# Nanobody mutations against a Runella nucleotidyltransferase domain

The target was a polymerase beta nucleotidyltransferase domain-containing protein from Runella.

Target sequence: MVSSFAFFDEIKNYLRQQRVTKAALFGSFARGEQHEFSDIDLAIEKEGMTFFELLQMEEDLEKLTQRKIDIVEFSAIKPSIRPYIIKDLIRLV

Starting nanobody, numbered sequentially along the chain: QVQLVESGGGLVQAGGSLRLSCAASGYTSSIRGIGWYRQAPGKERELVAGIRRSDDFTYYADSVKGRFTISRDNAKNTVYLQMNSLKPEDTAVYYCAAKASGNTGGPYWGQGTQVTVSS

Modelled complex:
Amino acid sequence: MVSSFAFFDEIKNYLRQQRVTKAALFGSFARGEQHEFSDIDLAIEKEGMTFFELLQMEEDLEKLTQRKIDIVEFSAIKPSIRPYIIKDLIRLV
Amino acid sequence: QVQLVESGGGLVQAGGSLRLSCAASGYTSSIRGIGWYRQAPGKERELVAGIRRSDDFTYYADSVKGRFTISRDNAKNTVYLQMNSLKPEDTAVYYCAAKASGNTGGPYWGQGTQVTVSS
């Protein structure tokens, strides 16, 4: 059995193992508007992270959480939507 | 297994344009994303551009932002790299690579296509 608290701890532990330096939730989970089918949206910062490493992290976290995971780098967030994302962030790492 | 075939490379003068194609075949439904890499002589292979299958999110290396565009066609088995305003430092072998679900041995790679930009 996995609760919402339990899978956030699993996410935190995974990201630390992957040497991620900064990570935050955004989207519905950050606003408390999630439902049972909501995707988990993560913004991360990791020095030297490659595109394929990002895709592998999504796959790994999807296995851990049984939810679709959308990862973006903080630096890759479009300027037009960045204020809306930063407004609601919940820091994980 | 996934097979990738690149095409569209060649010789072009600085300031010119080329369009590379990457045709995927085999178990293409497993693909999570496709990237274009390049390797110049004596340098490490570097990611140039990538596209995530689920939502077409795109990634670009700083050195090519504003000049290169990655896209997919409607069939979603072919990915393109439009290269504009080419510079001599863009000279390299260009490879496409596909990250497939469950494959921990690394991505599938094409054979590469040479791009040469003359000054």

All structures and binding outcomes here came from computation, with no experimental measurement behind them.

## Step 1: p.Gly50Met

Relative to the starting design, which served as the first template, p.Gly50Met was predicted to bind worse. Gly50 in the binder's CDR2 had only grazed target Phe51, and with methionine there the complex could not be modelled reliably. A long side chain may have taken up room that the target's aromatic ring needed. The template kept Gly50.

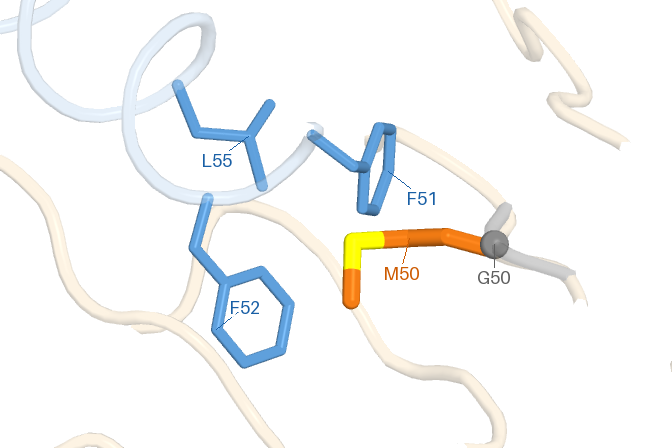
p.Gly50Met overlaid on the template's pose near target Phe51, Phe52 and Leu55, with the old residue in gray, the new side chain in orange and target residues in blue. These views use one predicted model apiece and draw its polar contacts as dashes; only those that persist from model to model count as bonds in the text.

## Step 2: p.Gly35Arg/p.Lys99Phe

For p.Gly35Arg/p.Lys99Phe, predicted binding to the target was much lower. In the template, Gly35 of CDR1 lay at the edge of target Phe52. Lys99 of CDR3 rested against target Phe52, Leu55 and Gln56, hydrogen-bonded to Gln56 and formed a salt bridge with target Glu59.

The variant had no dependable placement on the target. Phenylalanine could not supply lysine's polar bonds, and arginine put bulk and charge beside an aromatic ring, so either mutation could have been responsible. Both were dropped.

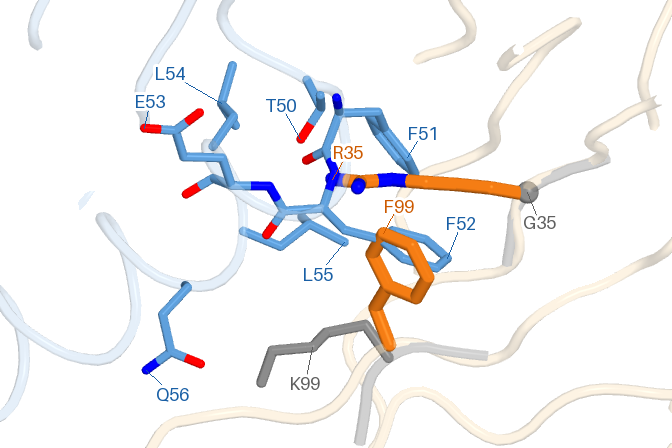
p.Gly35Arg/p.Lys99Phe overlaid on the template's pose, beside target residues Thr50 through Gln56.

## Step 3: p.Phe57Met

The p.Phe57Met mutation seemed to help predicted binding. Phe57 in CDR2 had leaned on target Val72 and Ala76, whereas methionine turned to target Phe51. Its flexible, sulfur-containing side chain is well suited to lying against an aromatic ring, and that contact may have been worth more than the ones given up. This variant became the template.

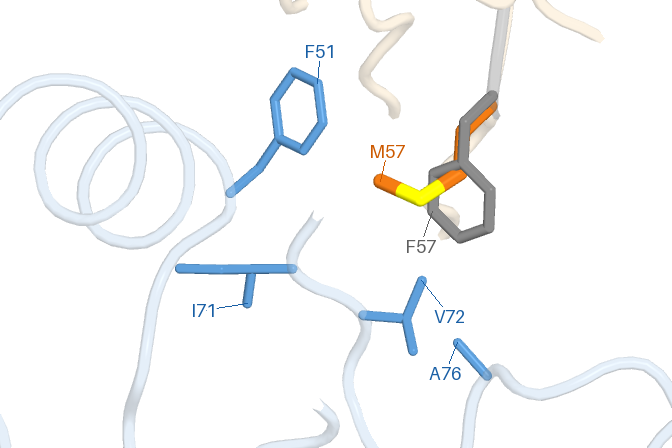
p.Phe57Met with target Phe51, Ile71, Val72 and Ala76.

## Step 4: p.Gly35Tyr/p.Gly102Pro

Versus the template, p.Gly35Tyr/p.Gly102Pro was predicted to bind far worse. Binder Gly35 had been just within reach of target Phe52, and the backbone of Gly102 in CDR3 had hydrogen-bonded to target Glu59. No trustworthy binding arrangement emerged for the variant.

Proline lacks the backbone NH that can donate a hydrogen bond to a carboxylate, and it restricts the shape of a loop. Tyrosine may also have crowded target Phe52. These effects could not be separated, and both glycines stayed.

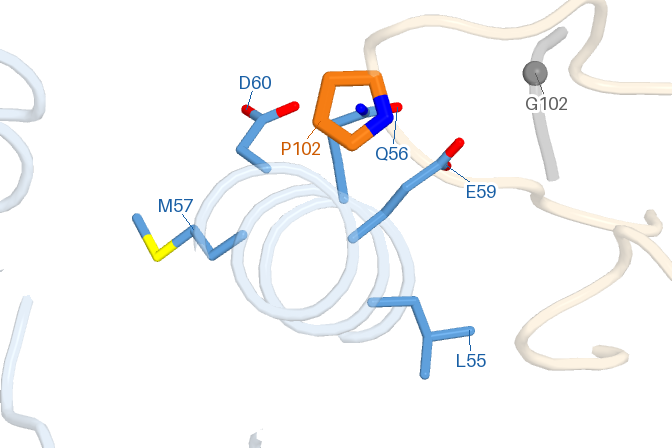
p.Gly102Pro overlaid on the template's pose near target Leu55, Gln56, Met57, Glu59 and Asp60.

## Step 5: p.Arg52Met/p.Ala98Tyr

The p.Arg52Met/p.Ala98Tyr variant, set against the template, was a much weaker binder in the prediction. Arg52 in CDR2 had lain along target Phe51, Leu55 and Glu58, with a salt bridge to Glu58 and a hydrogen bond to the backbone of target Ile71. Ala98 in CDR3 had made only marginal contact with target Phe52.

The variant's position on the target was uncertain. Methionine could mimic arginine's hydrocarbon stem but not its charged tip, which plausibly cost an anchor, although the large tyrosine may have contributed too. Neither mutation was kept.

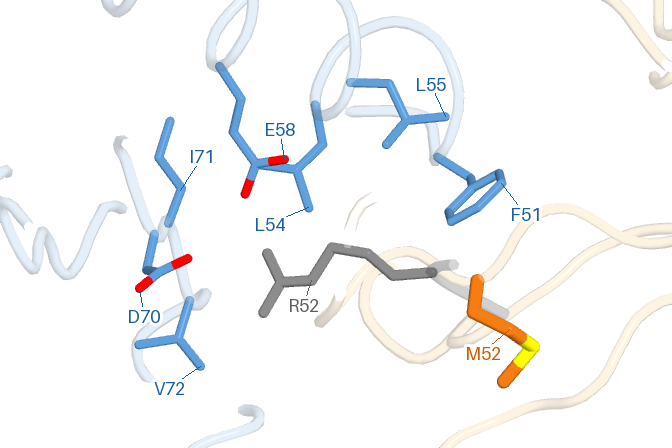
p.Arg52Met among target Phe51, Leu54, Leu55, Glu58, Asp70, Ile71 and Val72.

## Step 6: p.Ser54Lys/p.Ser101Asp

Relative to the template, p.Ser54Lys/p.Ser101Asp was predicted to bind better. Ser54 in CDR2 had only brushed target Lys68. The longer, positively charged lysine formed salt bridges with target Glu58 and Asp70 and hydrogen-bonded to the backbone of target Ile69, linking a helical part of the site to a strand.

In CDR3, Ser101 had scarcely reached target Glu59, while aspartate sat against it despite their shared negative charge. Binder Arg32 also gained contact with target Leu55. The lysine offered the clearer chemical explanation, but it was not tested alone, so the gain belonged to the pair. Both mutations entered the template.

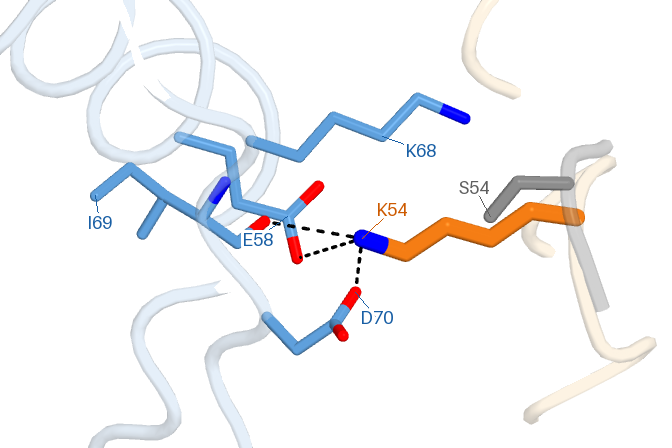
p.Ser54Lys with target Glu58, Lys68, Ile69 and Asp70.

## Step 7: p.Gly33Ile

For p.Gly33Ile, computed binding was far lower. Gly33 in CDR1 had been in faint contact with target Leu55, and the isoleucine variant could not be placed with any confidence. Although isoleucine might seem a natural partner for leucine, the surfaces probably approached too closely here to admit it, or the loop needed glycine's backbone freedom. The template retained Gly33.

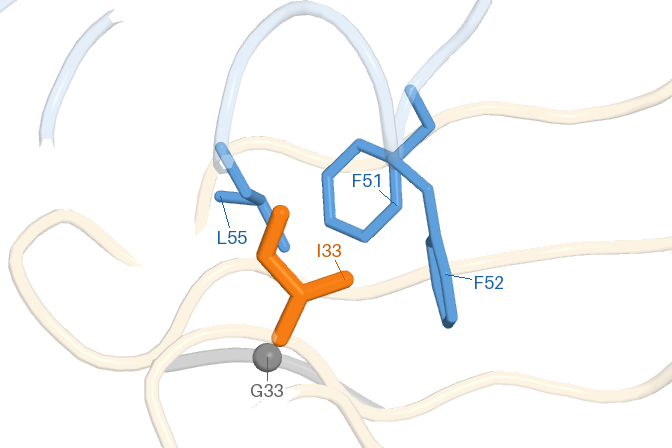
p.Gly33Ile overlaid on the template's pose near target Phe51, Phe52 and Leu55.

## Step 8: p.Asp101Ile

The p.Asp101Ile mutation seemed to hurt predicted binding. It removed the negative charge beside target Glu59, but isoleucine hardly reached that residue, and binder Arg32 lost its contact with target Leu55. Aspartate may have helped position Arg32, since that contact was absent with either serine or isoleucine at binder position 101. Relieving an apparent charge repulsion was therefore not enough, and Asp101 stayed.

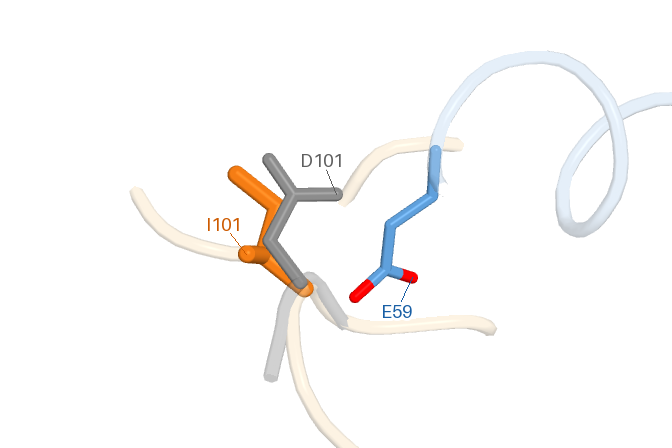
p.Asp101Ile beside target Glu59.

## Step 9: p.Gly33Glu/p.Lys99Ile

Versus the template, p.Gly33Glu/p.Lys99Ile was expected to bind much worse. Binder Gly33 had skimmed target Leu55, while Lys99 had stretched across target Phe52, Leu55 and Gln56 to pair with Glu59. The variant yielded no reliable complex.

The mutations added a negative charge and removed a positive one opposite an acidic surface. Step 7 had also shown that replacing Gly33 could cause a large predicted loss by itself, so the cost of losing Lys99 remained unknown. The template was unchanged.

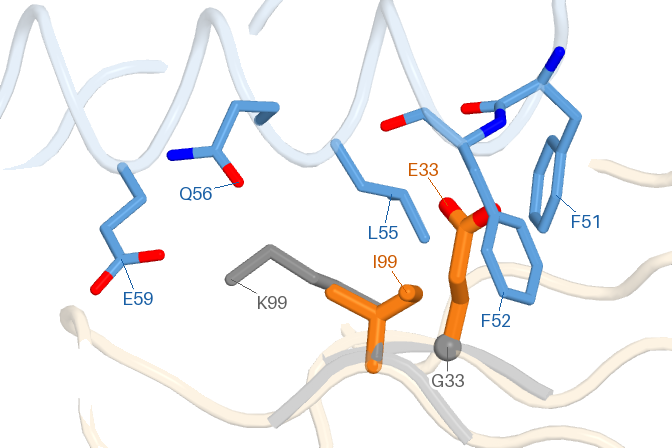
p.Gly33Glu/p.Lys99Ile overlaid on the template's pose near target Phe51, Phe52, Leu55, Gln56 and Glu59.

## Step 10: p.Gly50Val

The p.Gly50Val variant, set against the template, was a weaker predicted binder. Where glycine had only skirted target Phe51, valine pressed against both Phe51 and target Phe52, so the added contact brought no benefit. Together with the methionine in step 1, this suggested that the target's rings sat best when binder position 50 left them space. Gly50 was retained.

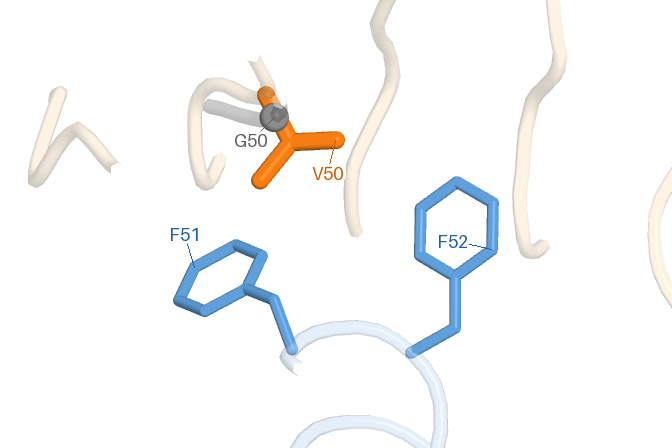
p.Gly50Val with target Phe51 and Phe52.

## Step 11: p.Arg32Pro/p.Gly35Ser

Relative to the template, p.Arg32Pro/p.Gly35Ser was predicted to bind far worse. Arg32 in CDR1 had covered target Leu55, Glu58 and Glu59 and formed salt bridges with Glu58 and target Glu62. Binder Gly35 had lightly touched target Phe52.

The modelling did not settle on a credible complex. Proline offered neither arginine's reach nor its charge, but even the small serine could not be cleared of blame, because every pair that replaced Gly35 had fared badly. Both mutations were discarded.

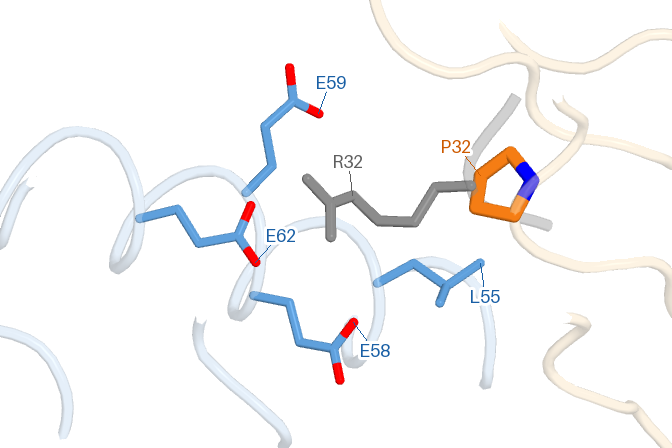
p.Arg32Pro with target Leu55, Glu58, Glu59 and Glu62.

## Step 12: p.Ile34Thr

For p.Ile34Thr, predicted binding to the target was higher. Isoleucine and threonine at this CDR1 position both made only glancing contact with target Phe51 and Phe52, so the contacts did not explain the gain. The smaller, still beta-branched side chain might have subtly adjusted the backbone between binder Gly33 and Gly35. Thr34 was carried into the template.

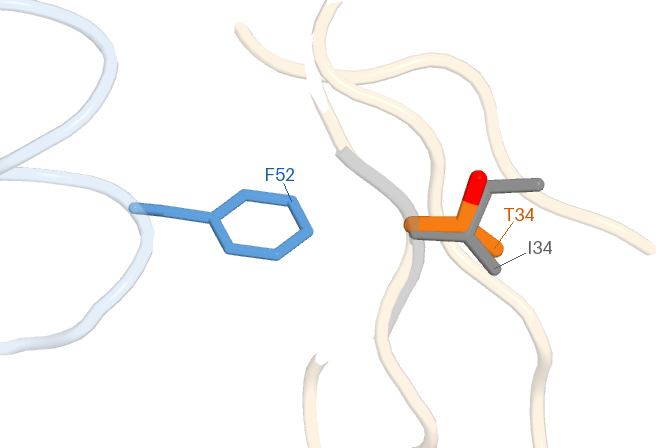
p.Ile34Thr near target Phe52.

## Step 13: p.Gly105Asn/p.Pro107Leu

The p.Gly105Asn/p.Pro107Leu pair seemed to do little to predicted binding. Gly105 in CDR3 had no consistent target partner, while Asn105 made a backbone hydrogen bond to target Gln56. Leu107 took over proline's contact with target Phe52, and Leu47 in the binder's framework now met that ring too. These additions gave no clear net advantage, and the template stood.

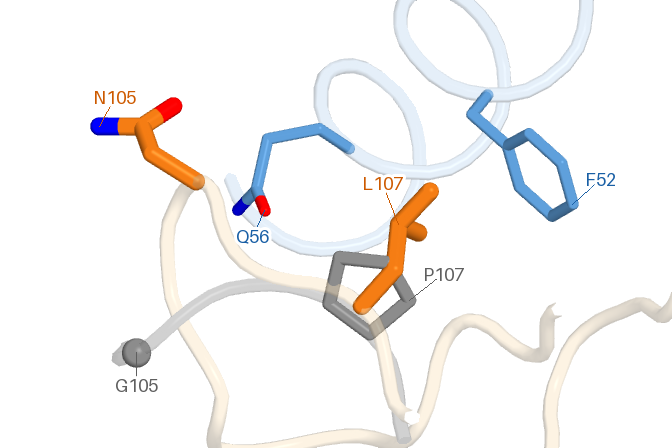
p.Gly105Asn/p.Pro107Leu with target Phe52 and Gln56.

## Step 14: p.Arg52His

Versus the template, p.Arg52His was predicted to bind much worse. Histidine still touched and hydrogen-bonded to target Glu58. However, arginine's salt bridge was gone, as were its contacts with target Phe51 and Leu55 and its hydrogen bond to the backbone of target Ile71.

The losses spread through CDR2: Lys54 released the backbone of target Ile69, and Met57 left target Phe51. Binder Lys99 regained a hydrogen bond to target Gln56, which did not compensate. Histidine is shorter and mostly neutral, so this result, like step 5, suggested a need for both length and positive charge. Arg52 stayed.

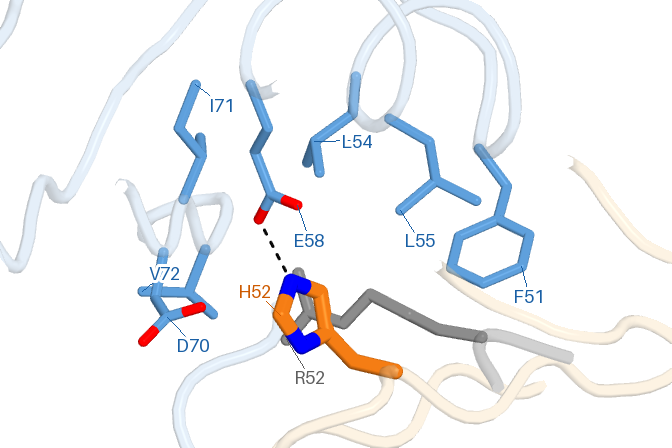
p.Arg52His among target Phe51, Leu54, Leu55, Glu58, Asp70, Ile71 and Val72.

## Step 15: p.Pro107Leu

The p.Pro107Leu variant, set against the template, was a roughly equivalent binder by prediction. Leucine again replaced proline against target Phe52, and binder Leu47 again reached that ring. Binder Gly105 formed the backbone hydrogen bond to target Gln56, showing that this bond had not required the asparagine of step 13.

Meanwhile, binder Arg32 lost its packing against target Leu55 and Glu58, and binder Arg52 lost its packing against Glu58. The gains and losses may have cancelled out, and Pro107 was kept.

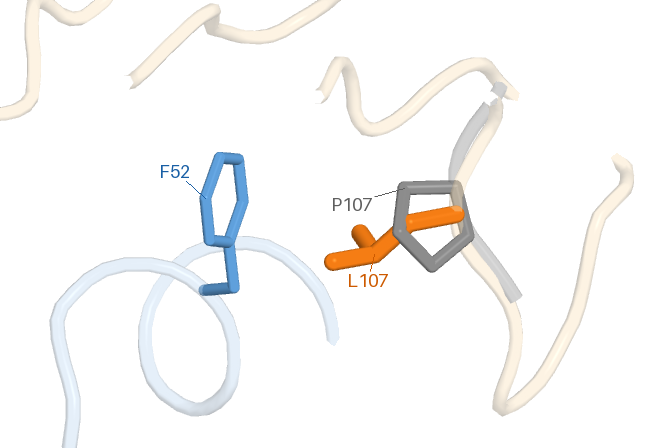
p.Pro107Leu beside target Phe52.

## Step 16: p.Ala100Val

Relative to the template, p.Ala100Val was predicted to bind about the same. Ala100 in CDR3 had been on the fringe of target Glu59, and valine made no lasting target contact. The side chain probably lay outside the working interface, where extra hydrophobic bulk had little to offer. The mutation was not adopted.

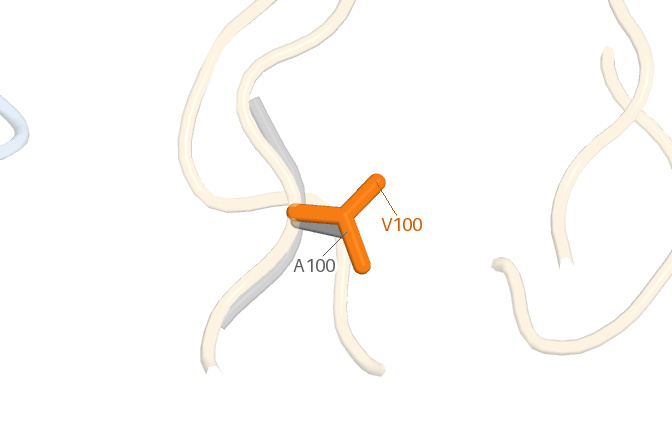
p.Ala100Val, with no target residue near enough to be drawn.

## The resulting design

The best design was the template from step 12, carrying p.Ile34Thr/p.Ser54Lys/p.Phe57Met/p.Ser101Asp. It was predicted to bind far better than the starting nanobody, although confidence in its modelled interface was only moderate.

Final sequence: QVQLVESGGGLVQAGGSLRLSCAASGYTSSIRGTGWYRQAPGKERELVAGIRRKDDMTYYADSVKGRFTISRDNAKNTVYLQMNSLKPEDTAVYYCAAKADGNTGGPYWGQGTQVTVSS

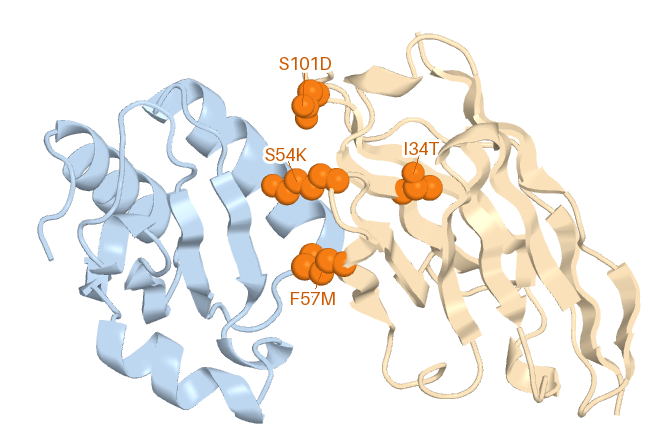
The whole final complex, with the target in pale blue, the binder in pale orange and the side chains that differ from the start as orange spheres.

## What the predictions favored

The predictions favored a binder that surrounded the target's helical hydrophobic patch without crowding it. Binder Leu47, Met57 and Tyr59 met target Phe51, with Met57 also reaching target Leu54, while binder Tyr37, Ala97 and Pro107 met target Phe52. Methionine was preferred to phenylalanine at binder position 57, and proline and leucine served about equally at 107. Threonine was preferred to isoleucine at 34, for reasons that remained unclear.

The neighboring acidic surface suited long, positively charged side chains. Binder Arg52 had the most direct support, pairing with target Glu58 and bonding to the backbone of target Ile71. Binder Arg32 paired with target Glu58 and Glu62, Lys54 with Glu58 and Asp70, and Lys99 with Glu59, though these were only ever changed alongside another residue. Near target Glu59, the favored design also kept the backbone hydrogen bond from Gly102 and, despite its charge, Asp101.

The mutations to avoid, according to the predictions, were those that shortened or neutralized binder Arg52 or added bulk at Gly33 or Gly50. Binder Gly35 also looked safest left alone, although that evidence came only from paired mutations. Against this target, the glycines that hardly touched its hydrophobic patch seemed to provide the room for a close fit.